Researcher: The target is a DUF3077 domain-containing protein from the Pseudomonas putida group.

Target sequence: MPQNAPVDRPTSDPISALFTAQRAKALFTVIPGISPKKATEAASTLLECARYLDYSGTLLADSDRLGAAHHLNAMVKQLLDEIERSKKTS

Starting minibinder: MELEELKLLLEVAGDAFENYERAIKIAKENGEGLDRLITLYAKLISRYYEIFKELIEELEEEELSEEEKEIYKEMKKFLKKAKEKMPEVFKPVN

The predicted pose of the binder on its target:
Amino acid sequence: MPQNAPVDRPTSDPISALFTAQRAKALFTVIPGISPKKATEAASTLLECARYLDYSGTLLADSDRLGAAHHLNAMVKQLLDEIERSKKTS
Amino acid sequence: MELEELKLLLEVAGDAFENYERAIKIAKENGEGLDRLITLYAKLISRYYEIFKELIEELEEEELSEEEKEIYKEMKKFLKKAKEKMPEVFKPVN
Repeated sequence: MPQNAPVDRPTSDPISALFTAQRAKALFTVIPGISPKKATEAASTLLECARYLDYSGTLLADSDRLGAAHHLNAMVKQLLDEIERSKKTS
Repeated sequence: MELEELKLLLEVAGDAFENYERAIKIAKENGEGLDRLITLYAKLISRYYEIFKELIEELEEEELSEEEKEIYKEMKKFLKKAKEKMPEVFKPVN
């Protein structure tokens, strides 16, 4: 019985879905060996999409779009991690 | 705006700032290929800066719960960090 909230909580289901997506960022990884150039191009493309989703999601109060933007930002983080890791092993 | 939405905005803004700093660090080591990504993150962080500034300007502290006060405190920290770490983006205009 997970009742651990003595105060009122927001009941917005879209926000709950977004927190789940944020925790799921550990589910994505980059295939090893991707070239830094390809990783950088992918990261830039994903971030451009994320910026649009952030902009429109904020404007429309659409937490599904905000959650998608957060997923894309997590993928960009994975690409940056792989770029940094491949530099160390090259 | 709902409390959970405010929390999400703050977390997303913080993650964007971390990636911005990571991209700059990598660019210093590689030299090329990341300018577009850095520019995109600077624009994104600038947008969060404006959003947080407007939210804080509309703030009436006596109407906030303690949890809301903590979120706005973290938003103010974000604004300060952005001005300190991104001086070329947030420089005063001549």

Modeller: All structures and outcomes here are computed predictions rather than experimental measurements.

Researcher: What does E32M do, in the loop after the binder's first helix?

Modeller: It brings a large predicted gain and is carried forward. Glutamate has no stable partner on the target, whereas methionine lies against target I83 and K87, probably because its flexible, nonpolar chain suits isoleucine and the hydrocarbon stem of lysine. Binder D15 also gains a hydrogen bond to target H70, and binder Y41 meets target N73.

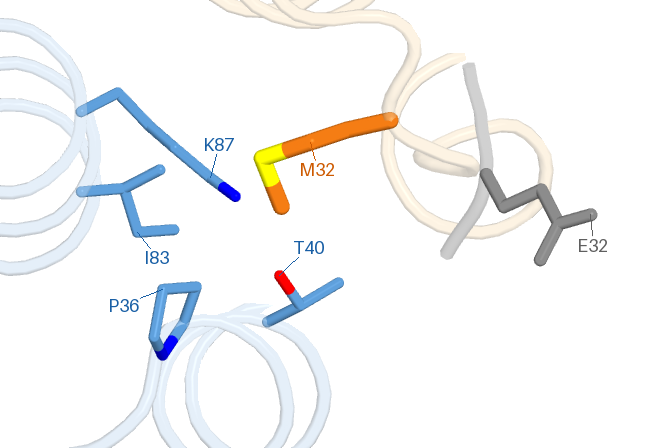
E32M, with the old side chain gray, the new one orange, and target P36, T40, I83 and K87 blue. Throughout, dashed lines are the polar contacts of just the one model drawn; the discussion ignores those that don't recur across predictions.

Researcher: And A23L, in the first helix?

Modeller: It is predicted to bind far worse than the best design so far, so alanine stays. Alanine only grazes target L80. With leucine the binder cannot be placed reliably, so a lack of room is only a guess.

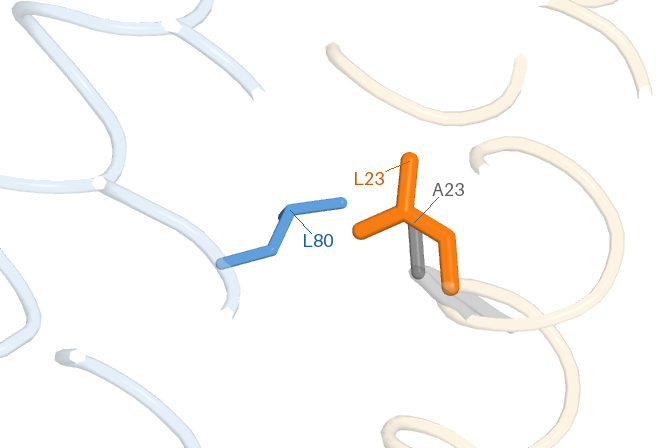
A23L beside target L80.

Researcher: What about K43D, in the second helix?

Modeller: The modelled interface deteriorates, and the swap is dropped. Lysine rests against target R51. Aspartate forms a salt bridge with that arginine, but binder L44 loses contact with target D54, which may outweigh the new charge pair.

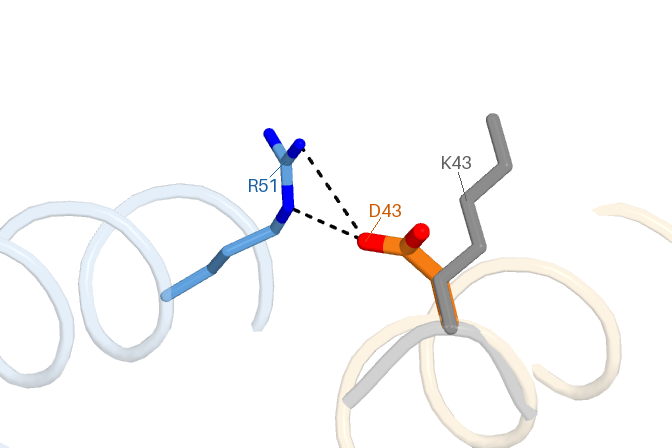
K43D near target R51, with the old binder laid onto the new pose.

Researcher: Further along that helix, how does I51H fare?

Modeller: Predicted binding is about the same, so isoleucine remains. It sits against target T58, which histidine only brushes, suggesting that this contact tolerates some loosening.

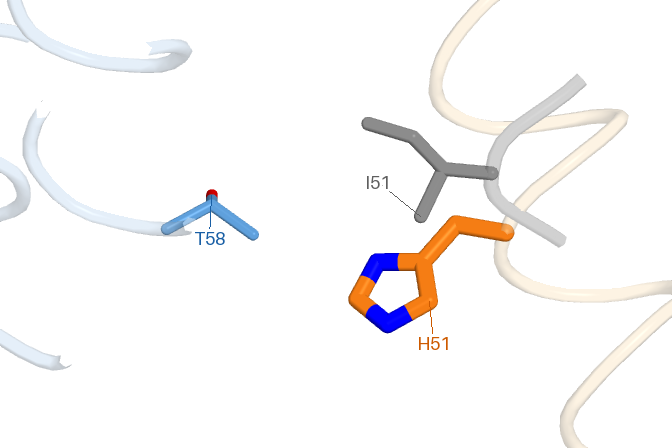
I51H beside target T58.

Researcher: What comes of V12I, in the first helix?

Modeller: It is expected to enhance affinity and joins E32M. Valine contacts target H70; isoleucine keeps that contact and also reaches target L66. The extra carbon plausibly covers more nonpolar surface while preserving the branched shape.

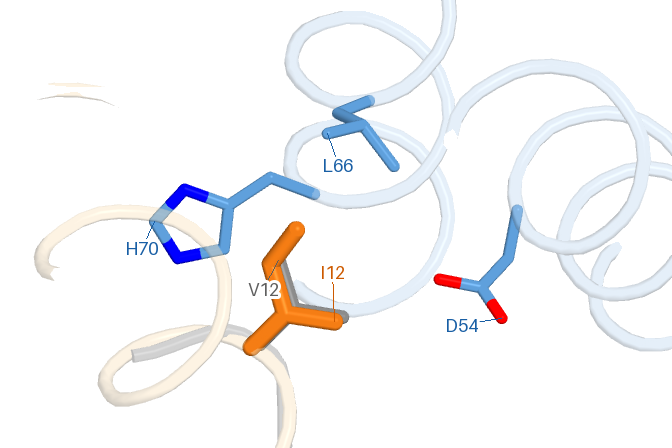
V12I with target D54, L66 and H70.

Researcher: How does A23L behave on this background?

Modeller: It gives a large predicted loss and is discarded. Leucine makes fuller contact with target L80 than alanine does, but binder N19 and Y41 lose their hydrogen bonds to target N73, and N19 also leaves target K77. The added bulk may prop the helices apart.

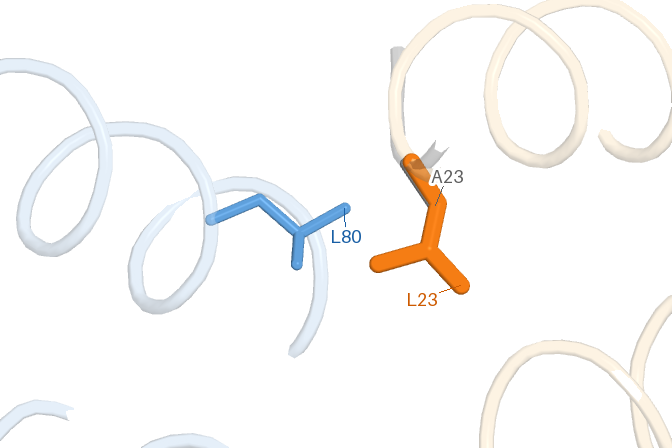
A23L next to target L80.

Researcher: What happens with R47F, in the second helix?

Modeller: There is no clear predicted gain or loss, and arginine stays. It forms a salt bridge with target D54, lies against target Y55, and hydrogen bonds to the Y55 backbone and target T58. Phenylalanine simply packs against Y55 and T58, so ring contact may compensate for the polar bonds. Elsewhere, binder M1 reaches target T58, while binder L8 leaves target H70.

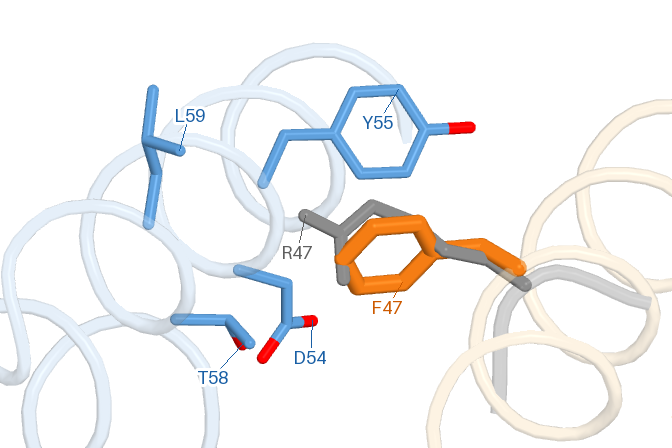
R47F with target D54, Y55, T58 and L59.

Researcher: And L40G, in the same helix?

Modeller: The modelled interface improves, and this becomes the best design so far. Leucine contacts target S44, L47, E48 and R51, while glycine only skims L47 and R51. Meanwhile, binder L37 settles against target S44, and binder K25 gains a salt bridge to target E84. Glycine usually destabilizes a helix, but removing bulk here may let the rest of the binder seat better.

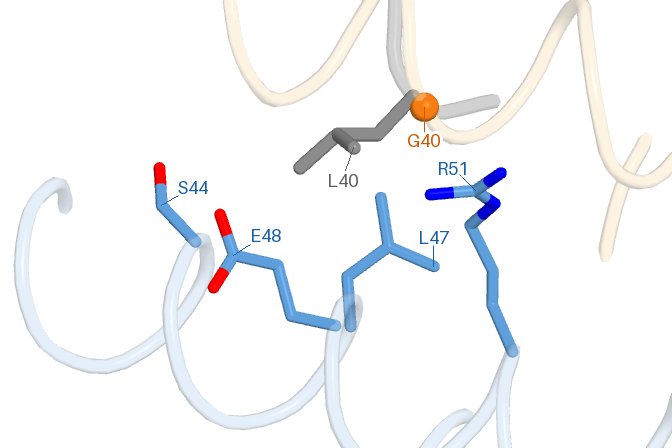
L40G with target S44, L47, E48 and R51.

Researcher: With that glycine nearby, what does K43D do?

Modeller: This time predicted binding hardly changes, and lysine is retained. Aspartate replaces a like-charge pairing with a salt bridge to target R51, but binder L44 loses its contact with R51. Again the charge pair comes with a loss next door, and the two may cancel.

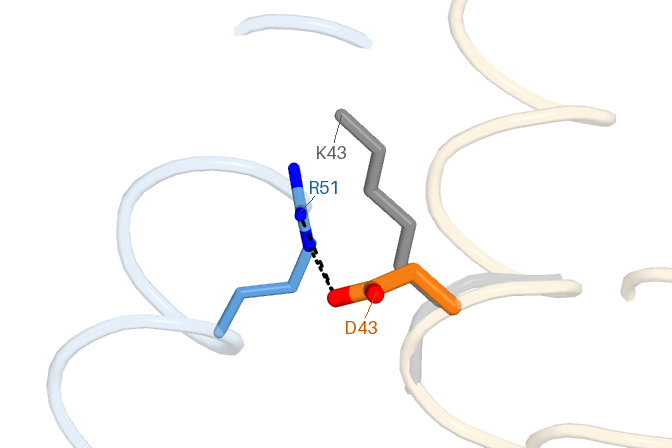
K43D beside target R51.

Researcher: What about G33Q, in the loop?

Modeller: The step is neutral for predicted affinity and is not adopted. Glycine and glutamine both make only glancing contact with target T40, so the added side chain finds no real partner. A distant new contact between binder K7 and target L18 brings no evident benefit.

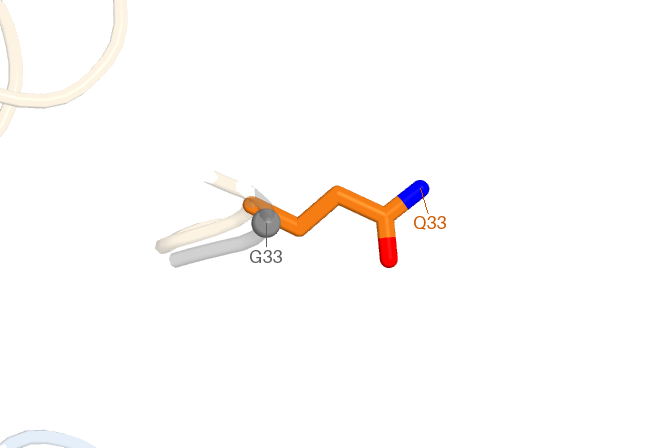
G33Q, with no target residue close enough to be drawn.

Researcher: And next to it, L34H?

Modeller: That is predicted to impair binding, so leucine stays. It rests on target T40, whereas the more polar histidine finds no lasting contact. Binder K25 loses its salt bridge to target E84, and binder N30 leaves target K87. Other contacts appear, including binder I26 with target I83, but they seem not to replace what leucine provides.

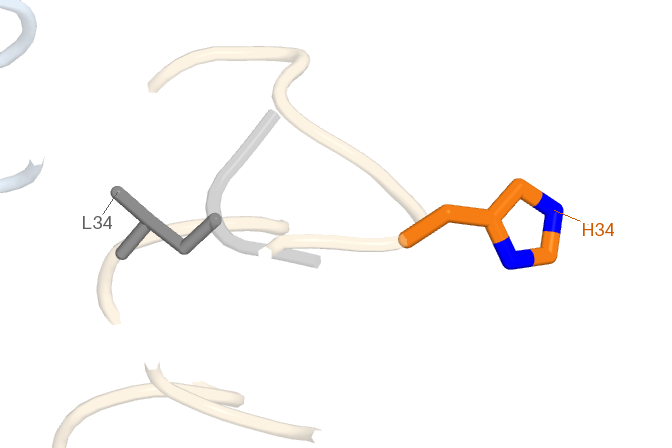
L34H, with the old binder laid onto the new pose and no target residue close enough to be drawn.

Researcher: How does N19S fare, in the first helix?

Modeller: It is expected to reduce affinity and is set aside. Asparagine hydrogen bonds to the backbone of target N73 and lies against target K77 and L80. Serine only grazes K77, probably being too short to span the gap. The binder also loses its hydrogen bond from D15 to target H70 and its salt bridges from E18 and K25 to target K77 and E84.

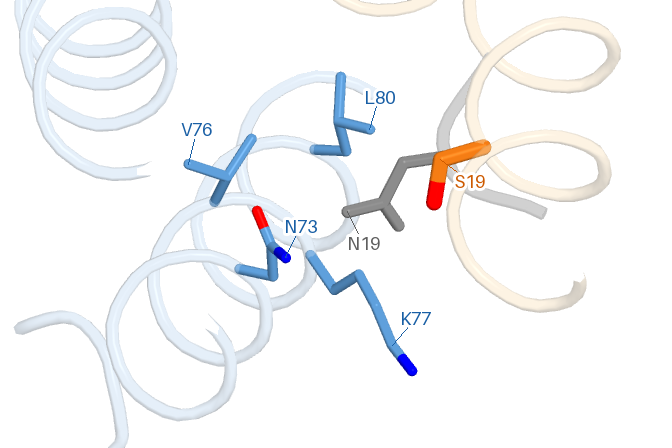
N19S with target N73, V76, K77 and L80.

Researcher: One turn along, what does A23M do?

Modeller: The modelled interface deteriorates sharply, and alanine is kept. Methionine makes more contact with target L80, but binder K25 and R47 lose their salt bridges to target E84 and D54, and binder R36 leaves target S44. Both leucine and the more flexible methionine fare badly, suggesting room for only a small side chain.

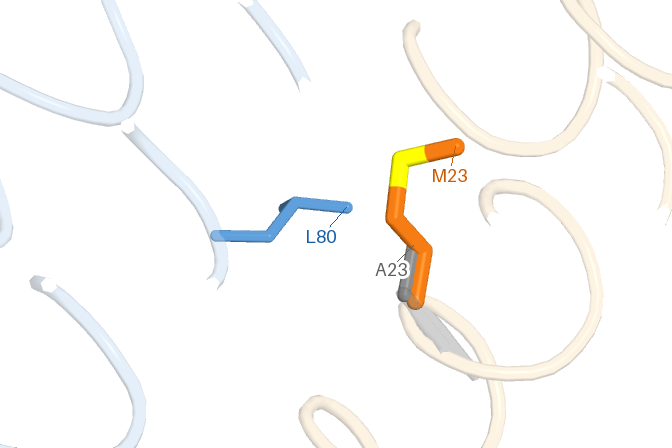
A23M beside target L80.

Researcher: What about R47S, in the second helix?

Modeller: It is predicted to bind far worse and is dropped. Serine keeps none of arginine's contacts with target D54, Y55 and T58, and binder R22, L37 and Y41 lose packing elsewhere. Since phenylalanine is tolerated, this position appears to need reach and surface more than positive charge.

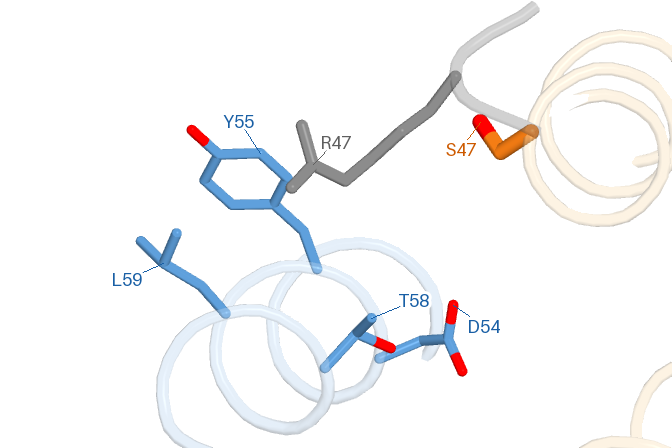
R47S with target D54, Y55, T58 and L59.

Researcher: And D15E, in the first helix?

Modeller: Expected affinity stays level, so aspartate remains. Both acids hydrogen bond to target H70. The longer glutamate also touches target N73, without apparent advantage.

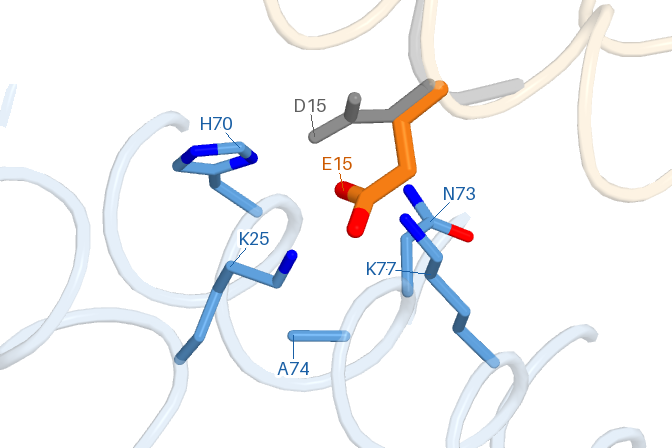
D15E with target K25, H70, N73, A74 and K77.

Researcher: What comes of L44F, in the second helix?

Modeller: It is predicted to improve binding and is carried forward. Leucine contacts target R51 and D54; phenylalanine keeps both and adds target A50. Its broad ring plausibly fills space over that small alanine, enough to outweigh the lost hydrogen bond from binder R47 to the backbone of target Y55.

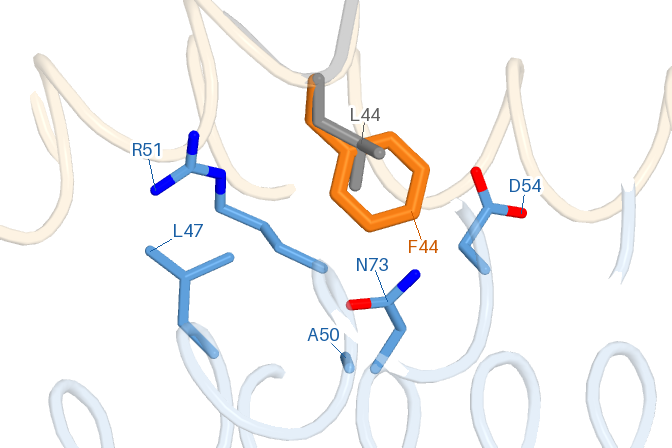
L44F with target L47, A50, R51, D54 and N73, the old binder laid onto the new pose.

Researcher: How about N30K, at the end of the first helix?

Modeller: It is predicted to bind about as well as the best design so far, and is not taken up. Asparagine touches target K87, while lysine lies against target I83 and E84 without forming a salt bridge. Binder M32 also loses target K87, so contacts seem merely to be traded.

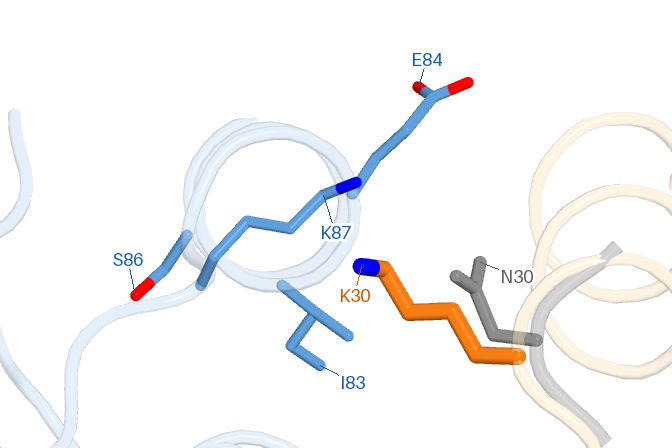
N30K with target I83, E84, S86 and K87.

Researcher: What does R22Y do, in the same helix?

Modeller: Modelled binding is much the same, and arginine stays. It contacts target L80 and forms salt bridges with target D81 and E84. Tyrosine hydrogen bonds to both acids and lies across them, L80 and target K77, while binder E18 loses its salt bridge to K77. Broader packing may balance the lost charge pairs.

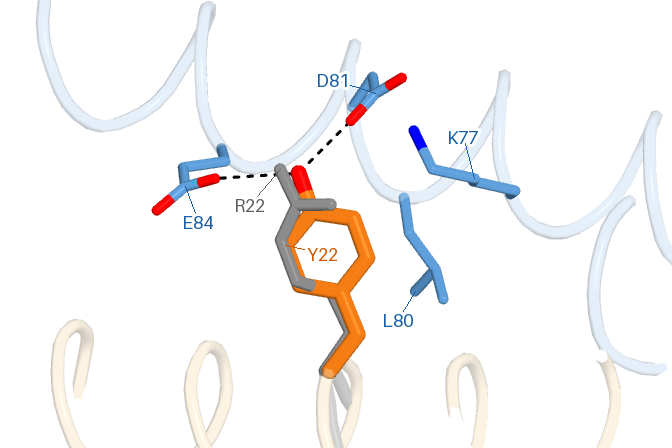
R22Y with target K77, L80, D81 and E84.

Researcher: And K43E, in the second helix?

Modeller: Predicted affinity is essentially unchanged, so lysine remains. Glutamate keeps the contact with target R51 and turns a like-charge pairing into a salt bridge. The contacts don't explain why that brings no gain.

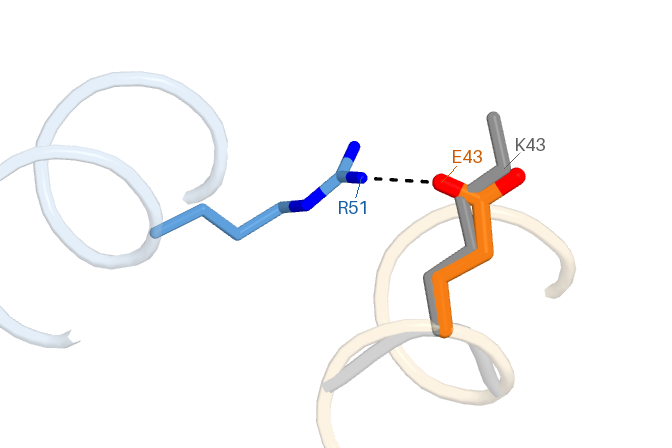
K43E beside target R51.

Researcher: Which design is best overall?

Modeller: The one carrying V12I/E32M/L40G/L44F, which is predicted to bind far better than the start, with a confidently modelled interface.

Its sequence: MELEELKLLLEIAGDAFENYERAIKIAKENGMGLDRLITGYAKFISRYYEIFKELIEELEEEELSEEEKEIYKEMKKFLKKAKEKMPEVFKPVN

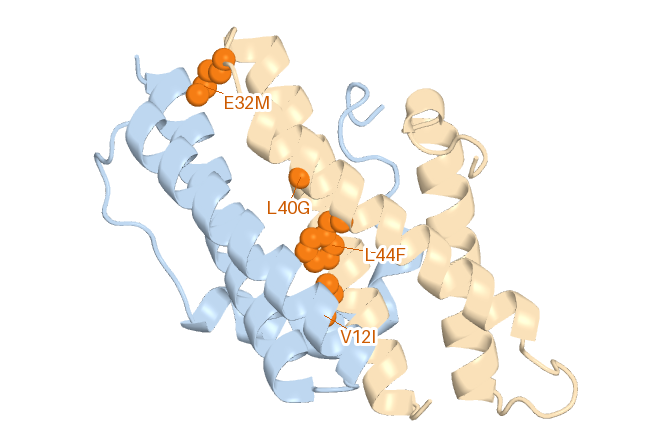
The whole final complex, with the target pale blue, the binder pale orange, and side chains that differ from the start as orange spheres.

Researcher: What does this target want from a binder?

Modeller: The predictions favor two helices and a connecting loop that lay nonpolar side chains along the target's helices. Binder I12 meets target L66 and H70, binder M32 meets target I83 and K87, binder L34 covers target T40, and binder F44 reaches target A50. Binder L37 and Y41 lie against target L47, though no swap tests them.

Among polar contacts, they favor asparagine over serine at binder position 19, where it reaches the backbone of target N73. Binder position 47 needs a large side chain facing target Y55 and T58, either arginine or phenylalanine. Binder position 22 accepts arginine or tyrosine, both able to donate hydrogen bonds to target D81 and E84.

They also favor small residues at two binder positions: alanine at 23, opposite target L80, and glycine at 40, opposite target L47 and R51. In the binder, avoid bulk at 23, histidine at 34, and serine at 19 or 47. An acid at binder position 43 pairs with target R51 but gives no predicted gain, so judge each new contact together with what happens across the rest of the interface.